# A minibinder against Protein C10

Target, Protein C10 from Panpulmonata: MAYGKPHLTLHECKGALRDILDTFNLPENVAKLDEARLAAGNDMLKSMQNIFPTATQMQIQVIERYGFLADGEGLVQFTKVVRSYEDQDPDVRLLNSQLRSILLPPVTVTHPNVNQNGGS

Starting binder, 91 residues: GVDEVTERFLASGGLFKSDEPPTPKDLRDDREISREFVKVMMRIRAGELFGDDEVFDLLFEISALAQNPLNARKVRKVVKRLERVVERKLQ

Structure prediction before any mutation:
Amino acid sequence: MAYGKPHLTLHECKGALRDILDTFNLPENVAKLDEARLAAGNDMLKSMQNIFPTATQMQIQVIERYGFLADGEGLVQFTKVVRSYEDQDPDVRLLNSQLRSILLPPVTVTHPNVNQNGGS
Amino acid sequence: GVDEVTERFLASGGLFKSDEPPTPKDLRDDREISREFVKVMMRIRAGELFGDDEVFDLLFEISALAQNPLNARKVRKVVKRLERVVERKLQ
Repeated sequence: MAYGKPHLTLHECKGALRDILDTFNLPENVAKLDEARLAAGNDMLKSMQNIFPTATQMQIQVIERYGFLADGEGLVQFTKVVRSYEDQDPDVRLLNSQLRSILLPPVTVTHPNVNQNGGS
Repeated sequence: GVDEVTERFLASGGLFKSDEPPTPKDLRDDREISREFVKVMMRIRAGELFGDDEVFDLLFEISALAQNPLNARKVRKVVKRLERVVERKLQ
């Protein structure tokens, strides 16, 4: 296990993001995330208290397999690596957009034909 | 306003979780950081910045760090960075 300066190749970055999305899609995790969203409603403060911590616990076990600390600080470092690829790789951008969309509360009003992946 | 929303936020658990009882200093620090955070969140709501990727990434960072209350100083630094980013985006 390497603790120094975490490093991911582009291939590993995509793999980690897919693994995280797969983890979110496990039936027990879907139920937990749905419960957290219901509790949060349209309130971003409640999202910070319910959705984000729930999602963090699911992500830290995945990123540990890729050499990051299994805690909030490791997740911060992982996210920074993902961002470094996001500008140059459309697959990373799409995967990361999907991740963000899972964690956003349903505060967005309907926007016909608007694609959320442009916000990175 | 901000103080009323802050007290509701703290009553529902605030930013930090700990397995140990908080000290009086921990409570003061949590209240101060939470007030700063709530103030920025009200600006984010007013400016409709919830979907902004830079704002989102900072909010996520705050939440991730706050799961360990020993990160209180780091959390406060990120809250201050979030405030500057939000101020810039609202100009």

The site is largely helical. Target M44, L45, M48, F52, L75, V76 and L103 supply hydrophobic surface, while Q49, Q57, E73, R83 and R100 offer polar and charged partners. The binder meets the L45 and Q49 region with helices 1 and 2, lays helix 3 across the site, and reaches target E73 from helix 4.

All structures and binding outcomes here are predictions from modeled interfaces, not measurements. Each variant is built on, and compared with, the best design so far, called the working design. Mutations always refer to the binder.

## Helices 2 and 3 at the hydrophobic face

F37Y is predicted to leave the stability of the complex about the same. In helix 2, binder F37 rests on target L45 and M48. Tyrosine keeps L45 but loses M48, and binder I62 also parts from M48. The added hydroxyl finds no target partner in this nonpolar patch, and F37 stays.

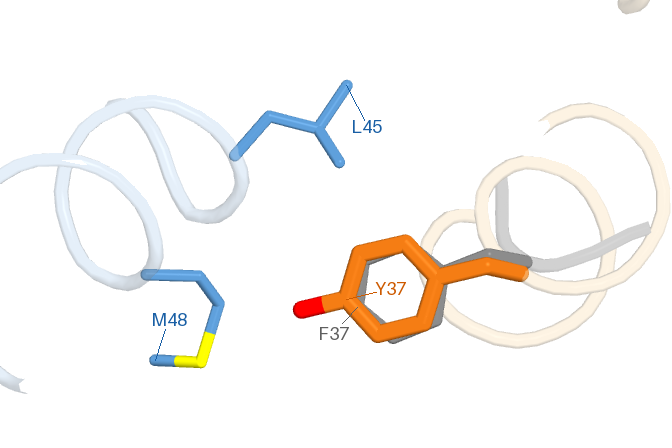
F37Y beside target L45 and M48, with the old side chain in gray, the new one in orange and target residues in blue. In every panel, a dashed line is a polar contact in that particular model; the discussion ignores those that don't recur across predictions.

A64S is also predicted to be neutral. Alanine and serine both fit against target G72 from helix 3, although binder L65 loses its contact with target E73. A glycine leaves room for a close approach, which either small side chain seems to allow. The working design keeps alanine.

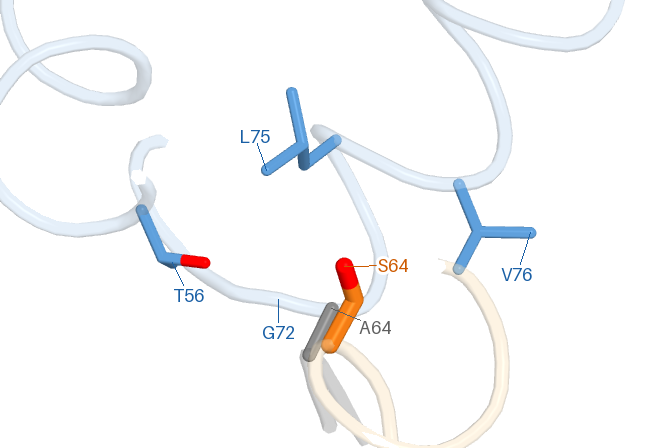
A64S with target T56, G72, L75 and V76.

## Helix 1 near target Q49

S12R is predicted to stabilize the complex. Binder S12 hydrogen bonds to target Q49, and arginine preserves that bond while also packing against target K46. Elsewhere, binder F50, D57 and F60 gain packing on target F52, R83 and Q59, respectively, while binder I62 leaves target M48. Since K46 is itself positive, the benefit more plausibly comes from added packing than from charge. R12 enters the working design.

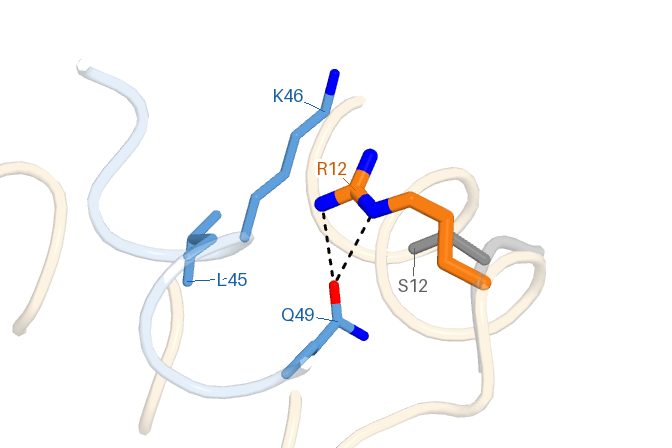
S12R with target L45, K46 and Q49.

For R8E, the predicted stability is essentially unchanged. Neither side chain at this helix 1 position holds a steady contact with the target, which probably explains why a charge reversal matters so little. Binder R12 now sits close to the like charge of target K46, at no evident cost. The mutation is not kept.

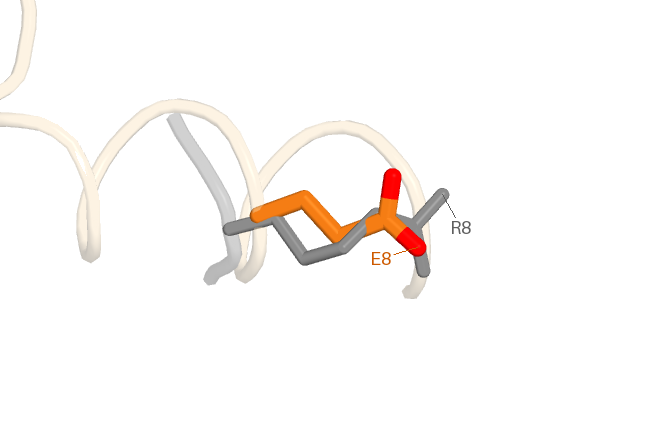
R8E, with no target residue near enough to draw.

## Aromatic and charged side chains across the site

F56Q neither stabilizes nor destabilizes the predicted complex appreciably. From helix 3, binder F56 packs against target F52, R100, L103 and L104. Glutamine gives up F52 and L103, retains the others and hydrogen bonds to the R100 backbone, while binder L59 picks up target F52. These new contacts may compensate for the missing ring. F56 remains.

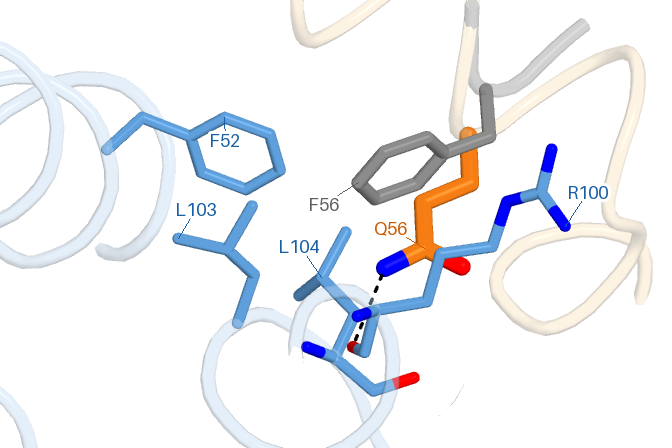
F56Q with target F52, R100, L103 and L104.

Together, F9S and F60E are predicted to destabilize the complex severely. Binder F9, in helix 1, lies on target L45 and Q49 and makes a backbone hydrogen bond with Q49. Serine only grazes them, and the bonds from binder R12 and G14 to Q49 disappear too. Binder F60, in helix 3, contacts target F52, Q59, L75, T79 and L103, of which glutamate retains only F52.

Shrinking one hydrophobic side chain and putting a charge in place of another are both plausible causes, and this variant cannot separate them. Both are discarded.

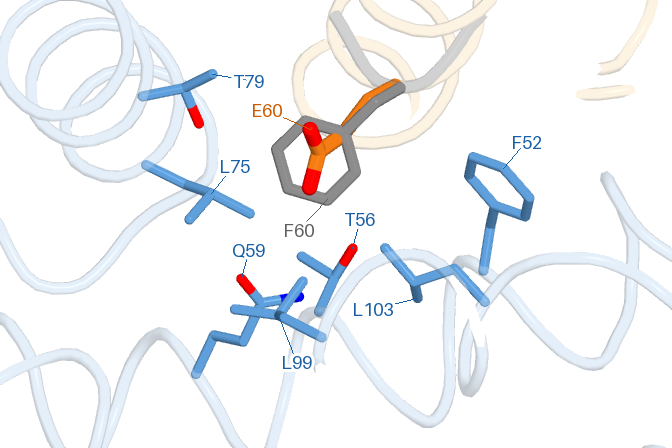
F60E amid target F52, T56, Q59, L75, T79, L99 and L103.

The pair R12E and A64N is predicted to destabilize the complex. The binder shifts, and E12 lies against the like-charged target D43 instead of reaching K46 and Q49. Binder N64 loses the contact alanine had with target G72, and binder F50, F60 and Q67 each shed some packing. Repulsion at position 12 or excess bulk at position 64 could be responsible. Neither mutation is retained.

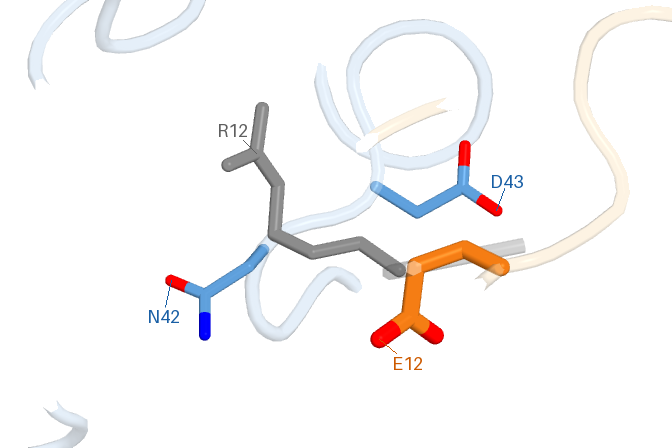
R12E near target N42 and D43, with the old binder laid onto the new pose.

Combining D57F with L65M has little predicted effect on stability. In helix 3, binder D57 forms salt bridges with target R83 and R100 but also lies near the negative E86. Phenylalanine exchanges these charge interactions for packing on target T79 and R83. Binder M65 keeps leucine's contact with target V76 but not E73, and binder F60 loses target F52. The D57 salt bridges thus appear replaceable, at least in this pairing. The working design is unchanged.

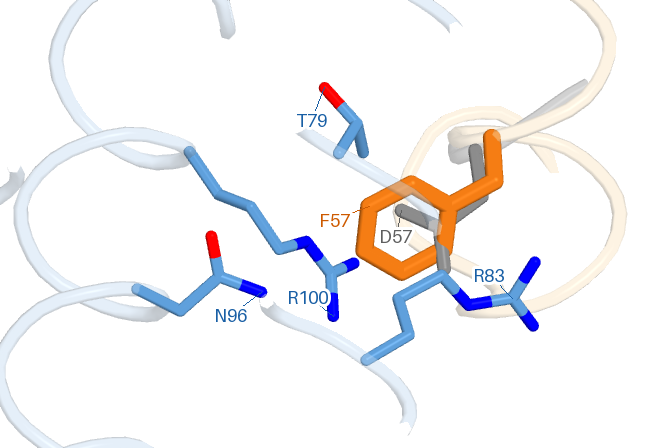
D57F with target T79, R83, N96 and R100.

A large predicted destabilization follows from F9M with D57E. Binder M9 makes no steady target contact, binder R12 leaves target K46, and the hydrogen bonds from binder R12 and G14 to target Q49 are lost again. Binder E57 still pairs with target R83, though no longer with R100.

Because the previous variant tolerates losing the salt bridges at position 57, suspicion falls on F9M. A flexible methionine may fail to seat this region as the ring does, but no variant changes F9 alone. The pair is dropped.

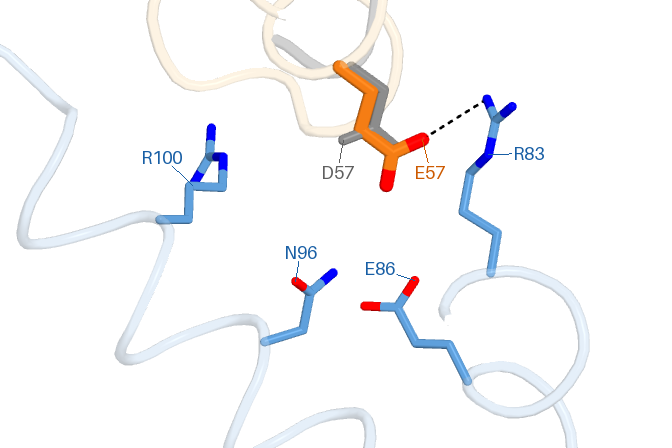
D57E with target R83, E86, N96 and R100.

## Helix 2 and the flanks of helix 3

F37L together with E48G is predicted to stabilize the complex. Binder L37 covers target L45 and M48 as phenylalanine did, while loop position 48 of the binder has no steady target contact before or after. Binder L59 gains target M44 and binder I62 regains target M48, although binder F50 loses target F52, L104 and P105.

A smaller hydrophobic side chain might let helix 3 settle closer, or glycine might relax the loop. The credit cannot be assigned, and both join R12 in the working design.

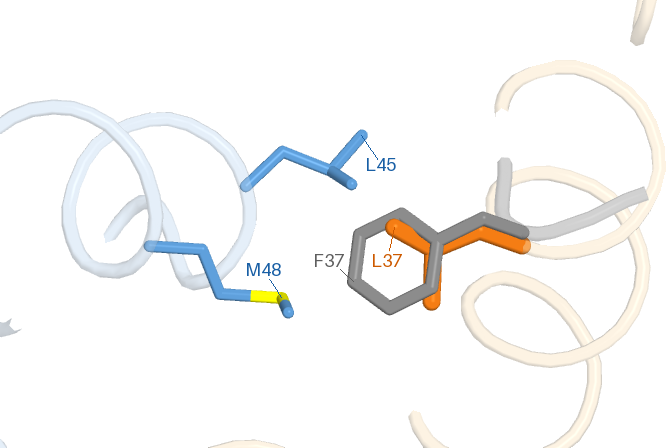
F37L against target L45 and M48.

D53P with D57Q is predicted to destabilize the complex greatly. In the working design, binder D53 forms a salt bridge with target R100, and binder D57 with R83 and R100. The variant adopts a different pose, with the proline on target T79, K80 and R83 and the glutamine on target V76. Removing both negative charges may release this end of helix 3, and proline, which lacks a backbone NH, may also alter the helix. Both aspartates stay.

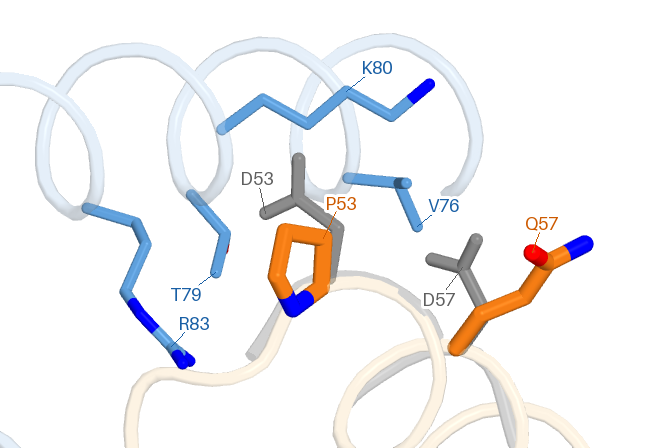
D53P and D57Q with target V76, T79, K80 and R83, the old binder laid onto the new pose.

K74H leaves the predicted complex about as stable as before. Binder K74, in helix 4, makes a salt bridge with target E73, whereas the shorter, mostly uncharged histidine makes no steady contact. Salt bridges at an interface's edge often contribute little because water competes for both partners, and that may apply here. Lysine is kept.

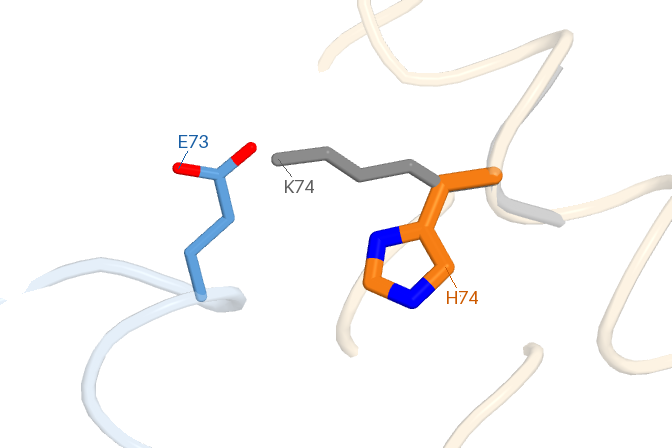
K74H near target E73.

With L65F, predicted stability again holds level. Leucine and phenylalanine both pack on target E73 and V76, and nearby binder E61 gains a salt bridge with target R83. This helix 3 position seems to accept hydrophobic side chains of different shapes without rewarding extra size, so L65 remains.

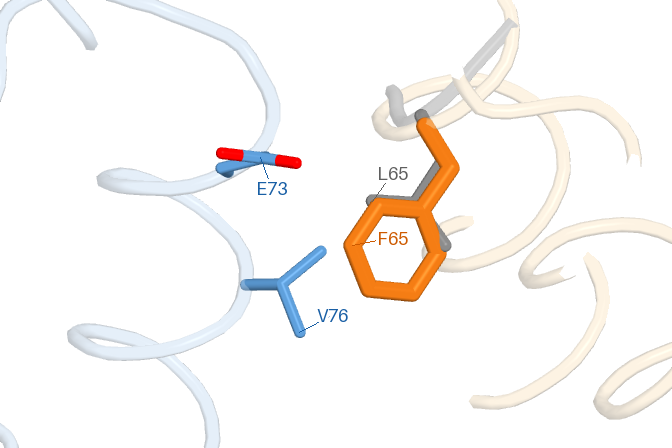
L65F against target E73 and V76.

## The loop after helix 1 and the interface rim

L15K is predicted to destabilize the complex sharply. Binder L15, in the loop, only brushes target M48, and lysine has no steady target contact, so direct contacts hardly explain the result. However, binder F9 loses its backbone hydrogen bond with target Q49, and binder R12 leaves target K46. Leucine may help hold the binder's own structure in shape here, a role poorly suited to a charged side chain. L15 is retained.

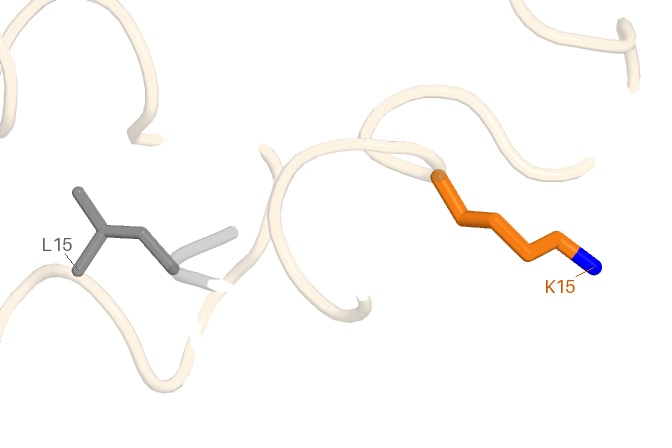
L15K, with the old binder laid onto the new pose and no target residue near enough to draw.

A46K makes no appreciable difference to predicted stability. This helix 2 position of the binder has no steady target contact as either alanine or lysine, so the added charge presumably has little to act on. It is not carried forward.

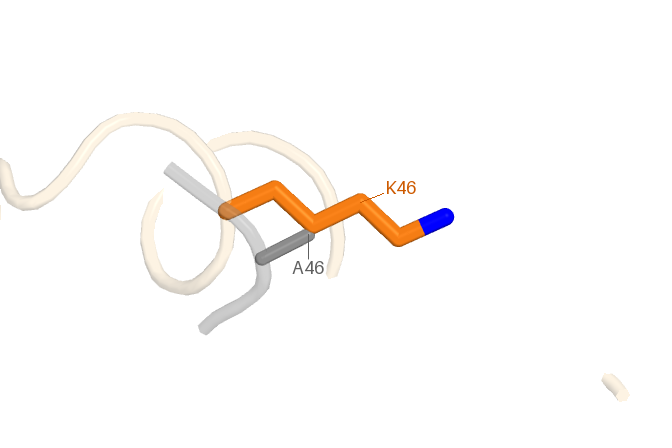
A46K, with no target residue within drawing range.

The prediction for E61G is likewise neutral. Binder E61 packs on target V76, which glycine scarcely reaches. Meanwhile, binder D57 gains packing on target R83, and binder Q67 gains a hydrogen bond to the backbone of target P53. These may offset the lost contact and glycine's low helix propensity. E61 stays.

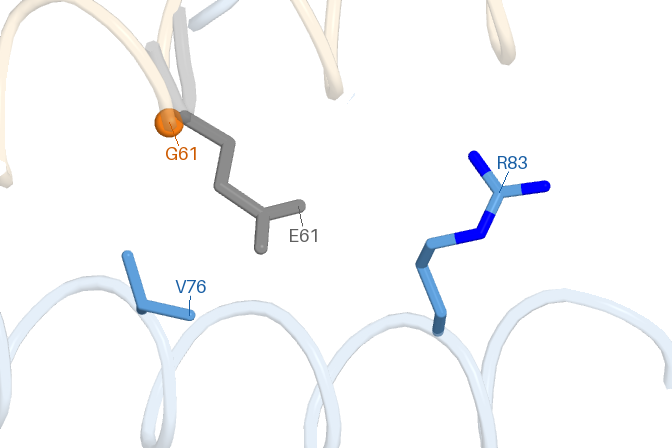
E61G with target V76 and R83.

R12N combined with F60Y is predicted to keep stability roughly where it is. Binder N12 loses arginine's hydrogen bond with target Q49 and makes only glancing contact with K46 and Q49. Binder Y60 preserves the ring's packing on target F52, L75 and L103, adds Q59, and hydrogen bonds to target T56 and Q59. Tyrosine suits this mix of nonpolar and polar neighbors, though a gain there could mask a loss at position 12. The pair is not adopted.

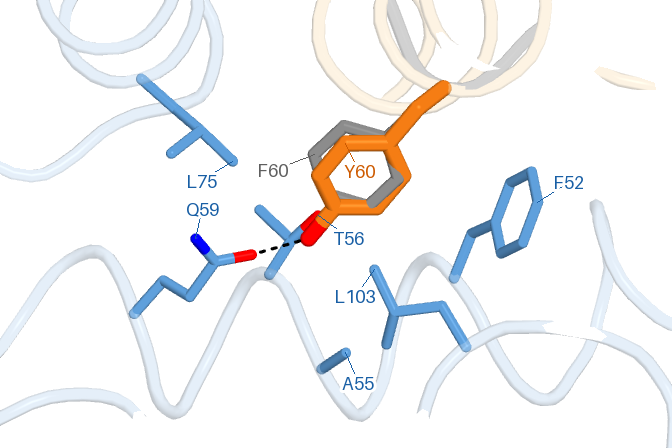
F60Y with target F52, A55, T56, Q59, L75 and L103.

On its own, R12N is predicted to leave stability much the same. Here asparagine hydrogen bonds to target Q49 and packs against it, giving up both the packing and the like-charge proximity with target K46. Position 12 therefore seems not to need a positive charge, and the previous result offers no clear sign of a gain from F60Y. R12 remains.

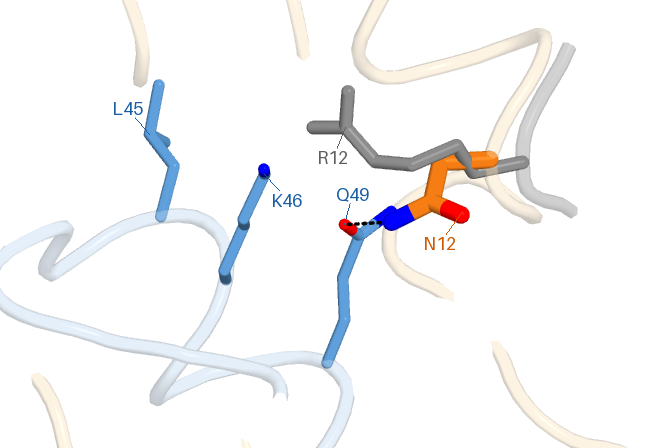
R12N with target L45, K46 and Q49.

## What this target wants from a binder

The best design carries S12R, F37L and E48G, and is predicted to form a far more stable complex than the starting binder, with a confidently modeled interface.

Its sequence: GVDEVTERFLARGGLFKSDEPPTPKDLRDDREISRELVKVMMRIRAGGLFGDDEVFDLLFEISALAQNPLNARKVRKVVKRLERVVERKLQ

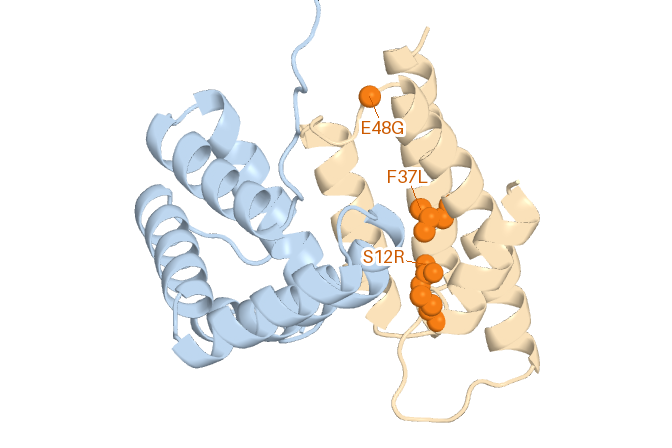
The whole final complex, with the target in pale blue, the binder in pale orange and the side chains that differ from the start as orange spheres.

Around target L45 and Q49, the predictions favor keeping binder F9 and L15, with a polar side chain at position 12 that can bond to and pack near Q49. Arginine or asparagine serves. Across target M44, L45 and M48, they favor hydrophobic cover from binder L37, M41, L59 and I62, with L37 supported only in combination with G48.

Along helix 3, the predictions favor an aromatic ring at binder position 60 against target F52, L75 and L103, a small residue at 64 against target G72, and an acidic side chain within reach of target R100. Binder positions 8, 46, 56, 61, 65 and 74 tolerate the replacements tried.

The clearest thing to avoid is lysine at binder position 15. Replacing F9, placing glutamate at 12 or 60, putting asparagine at 64, and removing both aspartates at 53 and 57 with a proline at 53 are also disfavored, although those predictions all come from paired mutations.